Scientist: The target is a cytoplasmic protein from Gammaproteobacteria, with this sequence: MPDYGEKKEQPVADRFLEIPWDALETDILHALVEEFVSREGTDYGSVELSLAEKAEQVISGVKNKRYVILFDQEMQSCHVADKNNWDDSVKRGL

The starting antibody Fv, its heavy chain (HC) and light chain (LC) each numbered sequentially, is: VH: EVQLVESGGGLVQPGGSLRLSCAASGYSDDFLNFHWVRQAPGKGLEWVARVGGSDEEPSYNQKFKGRFTLSVDNSKNTAYLQMNSLRAEDTAVYYCAREILDWWGQGTLVTVSS VL: DIQMTQSPSSLSASVGDRVTITCRSSQSLIDKNDIIYLHWYQQKPGKAPKLLIYTADFLASGVPSRFSGSGSGTDFTLTISSLQPEDFATYFCSQSFDEPPTFGQGTKVEIK

This is the structural model for those sequences.
């Protein structure tokens, strides 16, 4: 989440849209999470580890409500965030 | 509601082969990653291999490279572990687990002994 | 391979006690996306491991709230706030940050 400093208002609900994982086809869900995992420059071990395996771990977290998928309407891209932090941000109007 | 059932364990002589099966039920996902994890008597847990999911390429703990082969039959939601050239140190309970190791089967005992 | 070291190897405690088990990894288990790849398992004698906590601090479904996890980086803690008779078991931490996934050696908890 971008830093907001002392600004009076930057409601996260105006920029980010929560995408329910079960509203996505399985292939689409995997592609979105794979892109997210690869975007941050992850350098996982050299032996037989794949973006698909890392994406699957994140997807399992999303299905278990550990994470949430957000669409950034400004950047037009998907992000995976901590579900509790997101819910707290929405509740507080941040 | 999810069940993982291992089978195929038993007594085998050194140098022998054994094929383990892991059947999944109560699962609605189109693709399932299967893991094999083993536990020697009185010892800790050791990851063996992973197979399944959309990429279908198995990956192995290098400790077992060349002796163990994984495959999956997605139409039956079943994974197989083919173990060859078995040694006494391969004696363990072999567990099947899904995804991020969040659900485990009951295990199947493999005993390698003369 | 990432090494996982638990402390203590075993402990005895009374019902109602607060129990703390630590787990240390040989490298950080948090990636640049703040994804945490540390998990805790409970294994009762003769049974398969059962996931208690995933991603350091998130309780798995059906796990009693007396269990909690904390930690970051390389140092992680499992806490049982009020030990119950059914908590007699061996507890393992694991990492899924890198392949092969690896496990701590286990901590046996005995109820006195």
């Amino acid at each position: 989440m971008p830093d907001y400093g002392e600004k009076k208002e930057q409601p996260v609900a105006d920029r980010f849209l929560e995408i329910p994982w079960d509203a996505l086809e399985t292939d689409i869900l995997h592609a979105l999470v794979e892109e997210f995992v690869s975007r941050e420059g992850t350098d996982y071990g050299s032996v037989e580890l794949s973006l698909a395996e890392k994406a699957e771990q994140v997807i399992s977290g999303v299905k278990n409500k550990r994470y949430v998928i957000l669409f950034d309407q400004e950047m037009q891209s998907c992000h995976v965030a901590d579900k509790n932090n997101w819910d707290d941000s929405v509740k507080r109007g941040l | 509601e999810v069940q993982l059932v291992e089978s195929g364990g038993g007594l085998v002589q050194p140098g022998g082969s054994l094929r383990l099966s892991c059947a999944a039920s109560g699962y609605s996902d189109d693709f399932l990653n299967f893991h094999w994890v083993r536990q020697a008597p009185g010892k800790g847990l050791e990851w063996v291999a992973r197979v399944g999911g959309s990429d279908e390429e198995p990956s192995y703990n290098q400790k077992f490279k060349g002796r163990f082969t994984l495959s999956v039959d997605n139409s039956k939601n079943t994974a197989y572990l083919q173990m060859n050239s078995l040694r006494a140190e391969d004696t363990a309970v072999y567990y099947c687990a899904r995804e991020i190791l969040d659900w485990w089967g009951q295990g199947t005992l493999v005993t390698v002994s003369s | 391979d990432i090494q996982m070291t638990q402390s203590p190897s075993s402990l005895s405690a009374s019902v109602g006690d607060r129990v703390t088990i630590t787990c240390r990894s040989s490298q950080s288990l948090i990636d640049k996306n703040d994804i945490i790849y540390l998990h805790w398992y409970q294994q009762k004698p003769g049974k398969a491991p059962k996931l208690l906590i995933y991603t350091a601090d998130f309780l798995a479904s059906g796990v009693p709230s007396r269990f909690s996890g904390s930690g970051s980086g390389t140092d992680f803690t499992l806490t049982i706030s009020s030990l119950q008779p059914e908590d007699f078991a061996t507890y393992f931490c694991s990492q899924s940050f890198d392949e092969p996934p690896t496990f701590g050696q286990g901590t046996k908890v005995e109820i006195k």

Colleague: All structures and binding effects here are computed, not measured.

Scientist: What does HC G52W do in the first trial?

Colleague: Predicted binding is weaker, so the starting design remains the parent. This CDR-H2 glycine has no steady target contact, and the tryptophan variant yields no reliable pose. The large ring may not fit, though no contacts are available to confirm that.

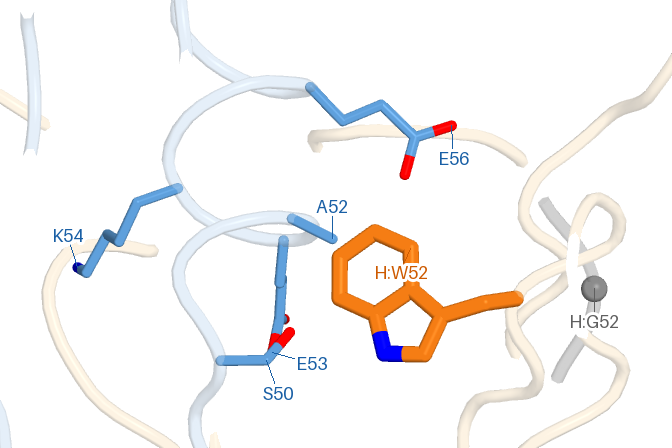
HC G52W is laid onto the parent's pose near target A52, E53 and E56, with the old side chain gray, the new one orange and target residues blue. Here and below, any dashes link polar atoms that lie close in one sampled model; the description keeps to bonds found in a majority of the models.

Scientist: What about LC E99K, in CDR-L3?

Colleague: It is predicted to bind more tightly and becomes the parent. The glutamate sits near target E53, one negative charge against another, whereas lysine forms a salt bridge with it. HC R50 also gains a salt bridge to target E56. Turning repulsion into attraction is the likely benefit.

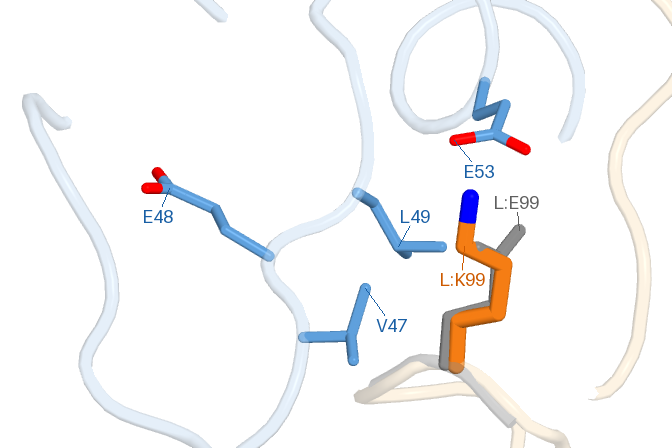
LC E99K is shown with target V47, E48, L49 and E53.

Scientist: How does HC G53P fare?

Colleague: Predicted binding is about the same, and the parent stays. This CDR-H2 glycine only grazes target E56. Proline makes no steady contact, while HC N33 gains packing against target E56. The loop apparently accepts a stiffer residue without profiting from it.

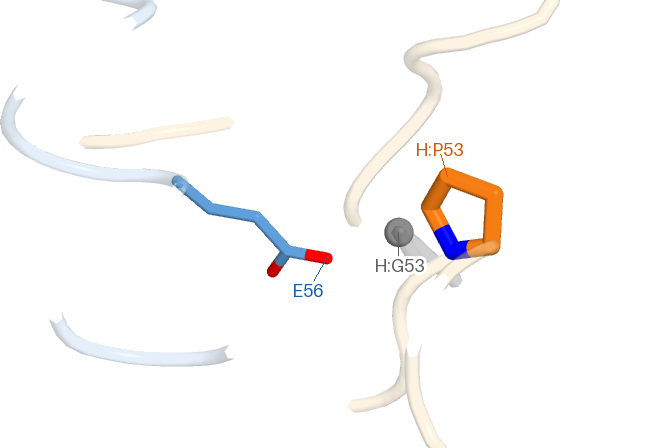
HC G53P is shown with target E56.

Scientist: And HC I100V, in CDR-H3?

Colleague: It is predicted to be tolerated, with no gain, so isoleucine stays. Both side chains rest against Q57 and S60 on a target helix, which suggests that isoleucine's extra carbon contributes little.

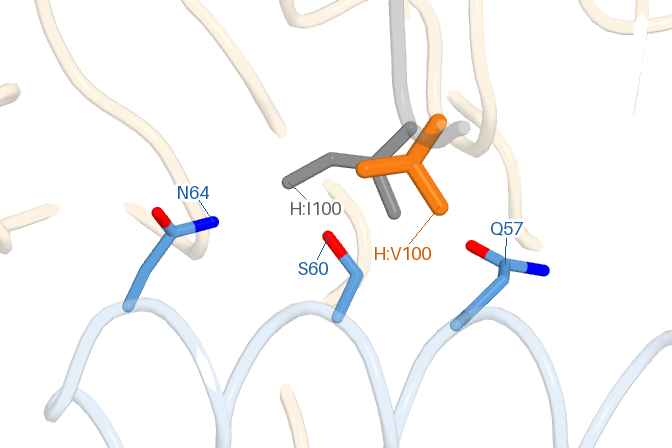
HC I100V is shown with target Q57, S60 and N64.

Scientist: What happens with LC F58D?

Colleague: Predicted binding is far weaker, and the change is dropped. In the parent, this CDR-L2 phenylalanine lies against K65 and R66 in a target loop. With aspartate, the complex cannot be modelled with confidence. Lysine and arginine have long hydrocarbon stems beneath their charges, and a ring can probably cover these in a way that a short acid cannot.

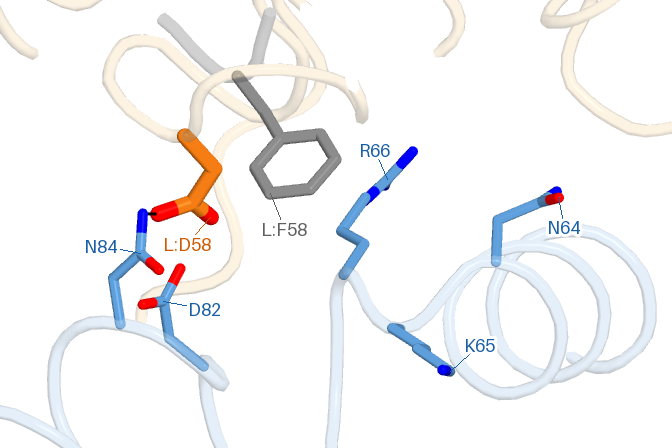
LC F58D is shown with target N64, K65 and R66.

Scientist: What does HC D29Y do in CDR-H1?

Colleague: It is inferior by the score and is not kept. The aspartate forms a salt bridge with target K63 in the starting design, though it only brushes that lysine in the current parent. Tyrosine finds no steady partner. Losing a weak attraction could matter, but such sparse contacts leave the cause uncertain.

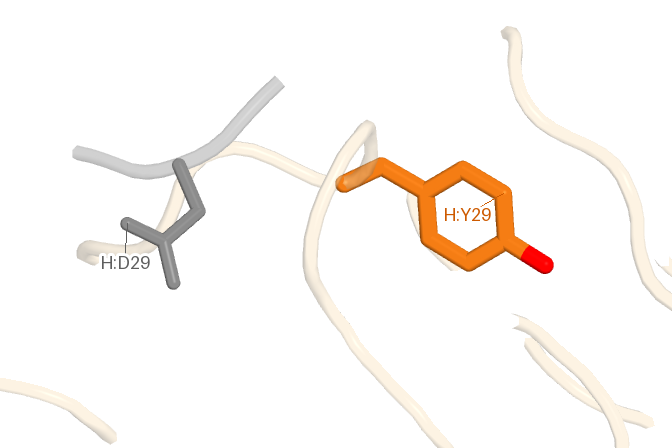
HC D29Y is shown with the old binder laid onto the new pose and no target residue close enough to draw.

Scientist: How does LC F58Y compare with the parent?

Colleague: It is predicted to bind more weakly, so phenylalanine stays. Tyrosine keeps the packing against target K65 and R66 and adds a hydrogen bond to the backbone of target N64. Those contacts don't explain the decline. Perhaps the hydroxyl costs more to pull out of water than the bond repays. Both replacements at this position add polarity, and both lose ground.

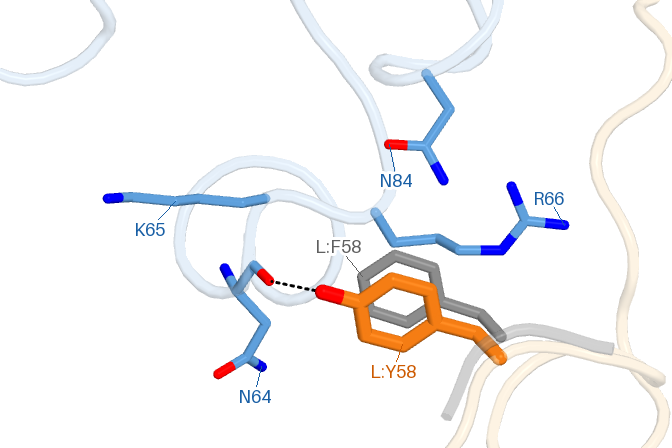
LC F58Y is shown with target N64, K65 and R66.

Scientist: What comes of HC S59R, in CDR-H2?

Colleague: It is level with the parent by the score and isn't adopted. Serine's hydrogen bond to target E53 becomes a salt bridge from arginine. That glutamate already pairs with HC R50 and LC K99, so another positive partner may have little to add.

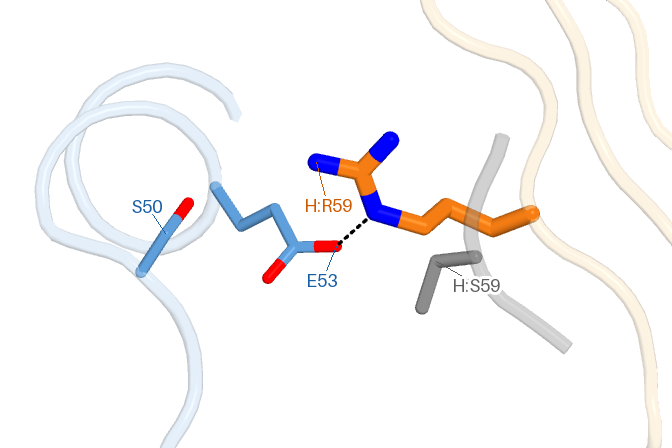
HC S59R is shown with target S50 and E53.

Scientist: And HC S54Y, in the same loop?

Colleague: Predicted binding is stronger, and this becomes the parent, carrying LC E99K along. Serine makes only glancing contact with target H30, E34, A52 and E56. Tyrosine packs against T26 and H30 on a target helix and forms a hydrogen bond with D27. Meanwhile, HC N33 trades its hydrogen bond to target E56 for packing. The gain probably comes from reaching a surface where both ring and hydroxyl find partners.

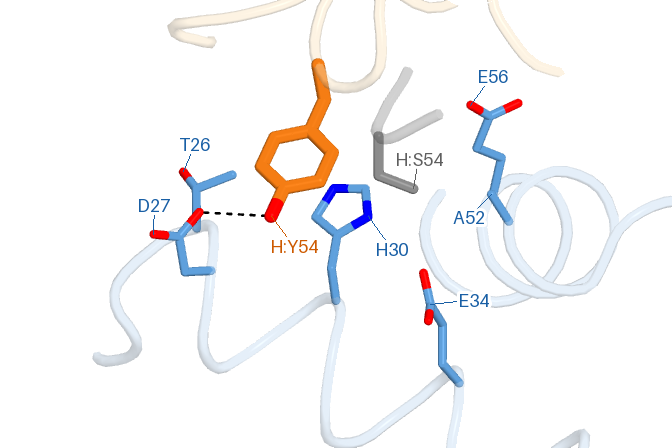
HC S54Y is shown with target T26, D27, H30, E34, A52 and E56.

Scientist: What is the effect of LC S96N, in CDR-L3?

Colleague: The change is predicted to be damaging, so the parent stands. Serine bonds to target Q57 through both backbone and side chain. Asparagine keeps both hydrogen bonds and adds packing. Elsewhere, HC N33 gains a hydrogen bond to target E56, and framework residue LC Y54 gains one to the backbone of target G61. The contacts don't account for the loss, though a larger side chain could be cramped here.

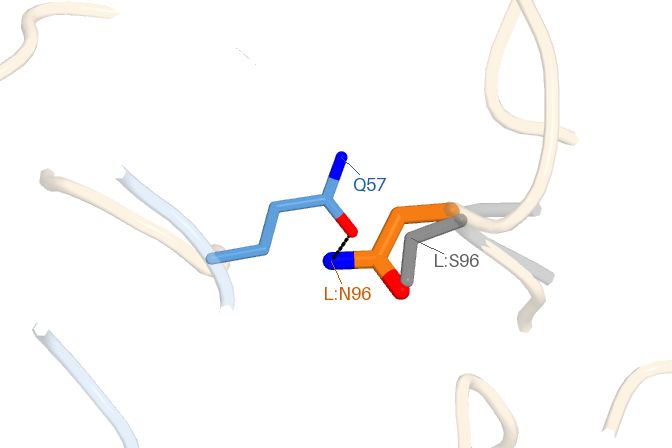
LC S96N is shown with target Q57.

Scientist: How does LC I35E turn out?

Colleague: It is far inferior by the score and is discarded. This CDR-L1 isoleucine packs against Y67 on a target strand, and the glutamate variant has no dependable pose. A likely reason is that a charge against this nonpolar surface gives up its water without gaining a partner.

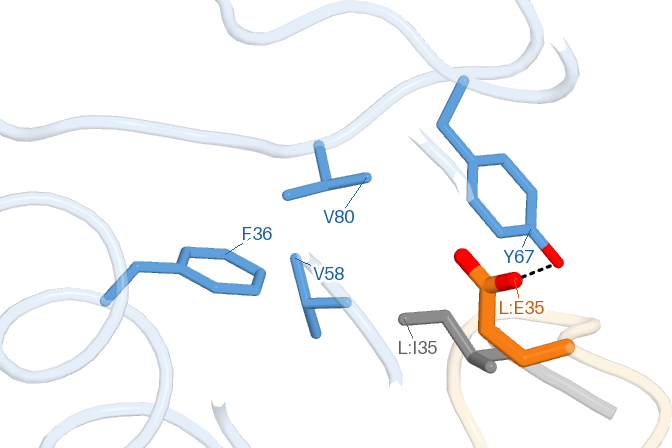
LC I35E is shown with target F36, V58, Y67 and V80.

Scientist: What about HC G52Q?

Colleague: Predicted binding is essentially unchanged, and glycine stays. In this parent the glycine just skims target E56, whereas glutamine packs against it. HC N33 gains a hydrogen bond to that glutamate and HC D55 no longer sits unfavorably near it, but HC R50 loses its salt bridge there. These effects may cancel. The position seems to have room for a flexible side chain, even though tryptophan fares poorly in the starting design.

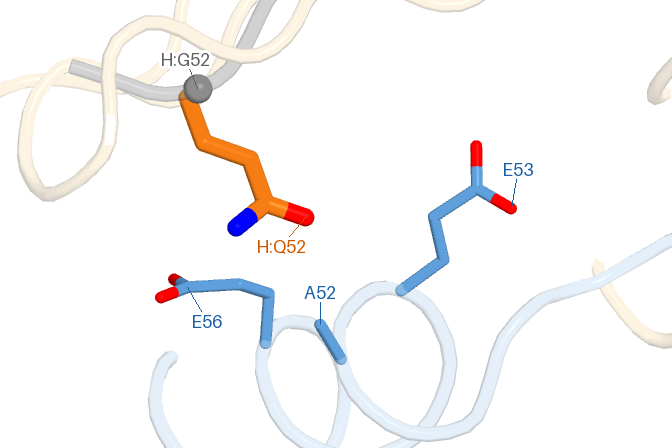
HC G52Q is shown with target A52, E53 and E56.

Scientist: What does reversing the charge with HC D55R do?

Colleague: It is predicted to be neutral and is not carried forward. The CDR-H2 aspartate lies near the like charge of target E56, while arginine forms a salt bridge with target E34 and packs against A52. The backbone of HC Y54 gains a hydrogen bond to target E56, and LC N33 gains one to the backbone of target F36. However, target E56 loses its salt bridge with HC R50 and its packing with HC N33. This looks like an even exchange of contacts.

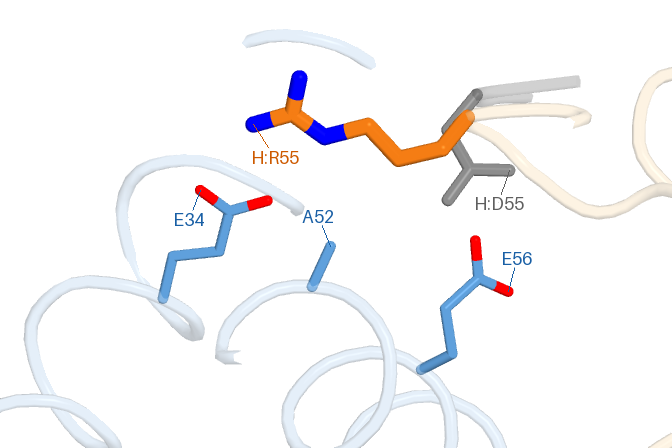
HC D55R is shown with target E34, A52 and E56.

Scientist: And HC I100N?

Colleague: It is predicted to bind about as tightly as the parent, which stays. Asparagine packs against target S60, as isoleucine does. LC D98 gains hydrogen bonds to the backbone of target E48 and L49, while packing is lost between HC N33 and target E56, and between LC K32 and target E40. With valine also tolerated, this position doesn't appear to need a large hydrophobic residue.

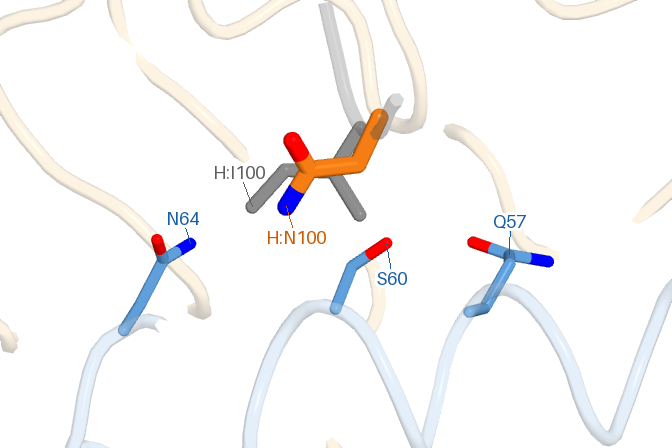
HC I100N is shown with target Q57, S60 and N64.

Scientist: How does HC E99I do in CDR-H3?

Colleague: Predicted binding is weaker, so glutamate stays. The glutamate accepts a hydrogen bond from target S60, whereas isoleucine makes only marginal contact with target E56 and S60. LC K99 also loses its salt bridge to target E53, although LC Y54 gains the bond to the backbone of target G61. The two lost polar contacts probably outweigh that gain.

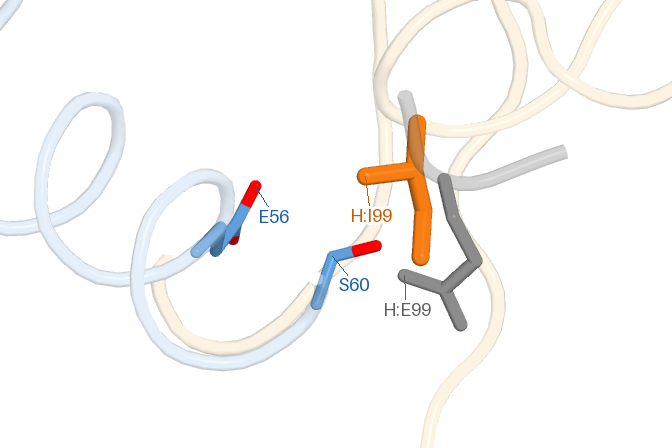
HC E99I is shown with target E56 and S60.

Scientist: What about HC E99R at that position?

Colleague: It is predicted to bind much more weakly and is set aside. The hydrogen bond to target S60 is lost again, and arginine merely brushes target S60, K63 and N64. LC Y54 again bonds to the backbone of target G61. Both variants suggest that glutamate's hydrogen bond matters, and placing a long positive side chain near target K63 may add a further penalty.

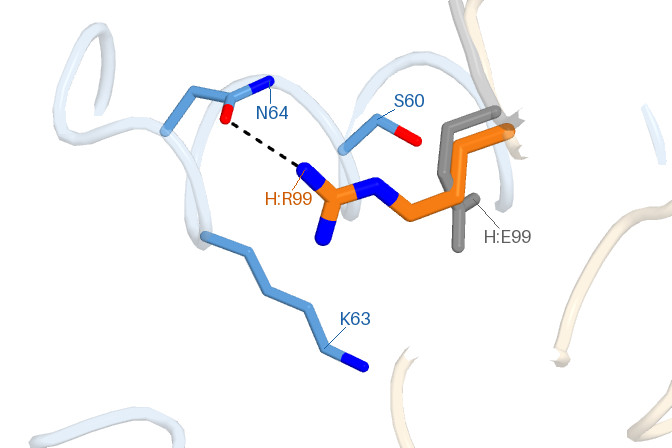
HC E99R is shown with target S60, K63 and N64.

Scientist: What is the result of LC I35F?

Colleague: It is superior by the score and becomes the parent. Isoleucine packs against target Y67, while phenylalanine reaches both Y67 and V80. LC Y54 gains the hydrogen bond to the backbone of target G61, and LC F97 packs against target G45 and bonds through its backbone to target S46. Taken with the glutamate result, this suggests a hydrophobic patch that rewards fuller coverage.

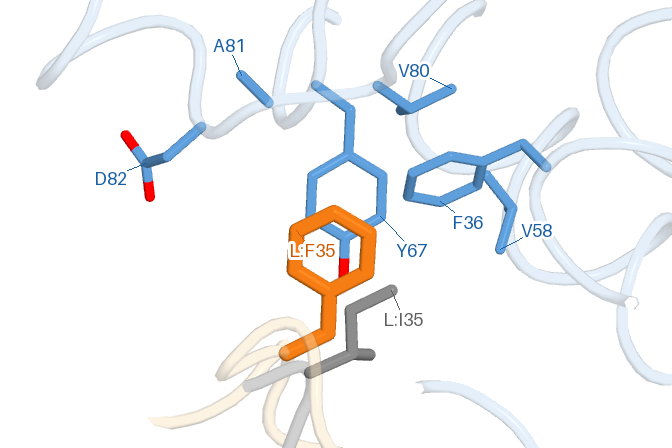
LC I35F is shown with target F36, V58, Y67 and V80.

Scientist: And LC K32S, in CDR-L1?

Colleague: Predicted binding is much the same, so lysine stays. It packs against target Y44, whereas serine packs against target T42 and forms a hydrogen bond with its backbone. One modest contact seems to replace another.

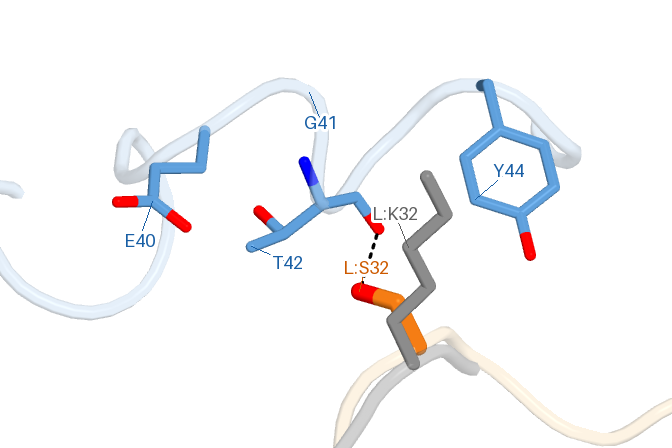
LC K32S is shown with target E40, G41, T42 and Y44.

Scientist: Which design is best overall?

Colleague: The one with HC S54Y + LC E99K + LC I35F. Its predicted binding is far stronger than the starting design's, and its interface is modelled with confidence. Its sequence is: VH: EVQLVESGGGLVQPGGSLRLSCAASGYSDDFLNFHWVRQAPGKGLEWVARVGGYDEEPSYNQKFKGRFTLSVDNSKNTAYLQMNSLRAEDTAVYYCAREILDWWGQGTLVTVSS VL: DIQMTQSPSSLSASVGDRVTITCRSSQSLIDKNDFIYLHWYQQKPGKAPKLLIYTADFLASGVPSRFSGSGSGTDFTLTISSLQPEDFATYFCSQSFDKPPTFGQGTKVEIK

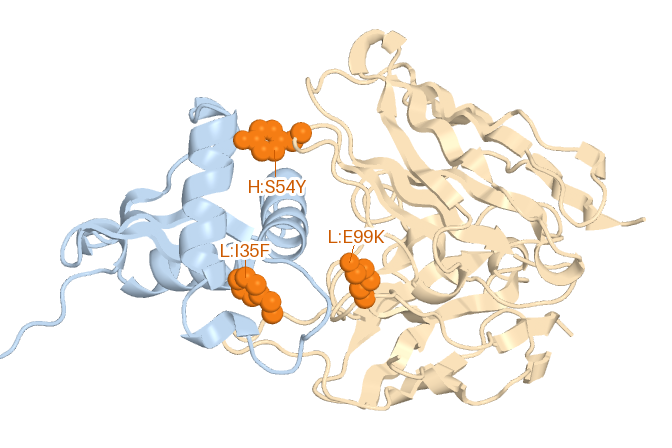
The whole final complex is shown with the target pale blue, the binder pale orange and the side chains that differ from the start as orange spheres.

Scientist: So what does this target want from a binder?

Colleague: The predictions favor aromatic side chains at three sites: phenylalanine at LC 35 against target Y67 and V80, phenylalanine at LC 58 along target K65 and R66, and tyrosine at HC 54 against target T26 and H30, bonding to D27. They also favor positive charge at target E53 and E56, supplied by LC K99 and HC R50.

Among polar contacts, they favor serine at LC 96 for target Q57 and glutamate at HC 99, which bonds to target S60 in the parent used for those trials. In the final model, LC T55 and LC D57 also hold target R66, and LC F97 and LC D98 lie along the target loop from G45 to L49, though no trial changes those four residues.

The changes to avoid, by these predictions, are acids at LC 35, LC 58 or LC 99, tyrosine at LC 58 or HC 29, tryptophan at HC 52, asparagine at LC 96, and isoleucine or especially arginine at HC 99. HC 53, HC 55, HC 59, HC 100 and LC 32 accept the changes tried without benefit. An extra hydrogen bond or salt bridge does not by itself ensure stronger predicted binding.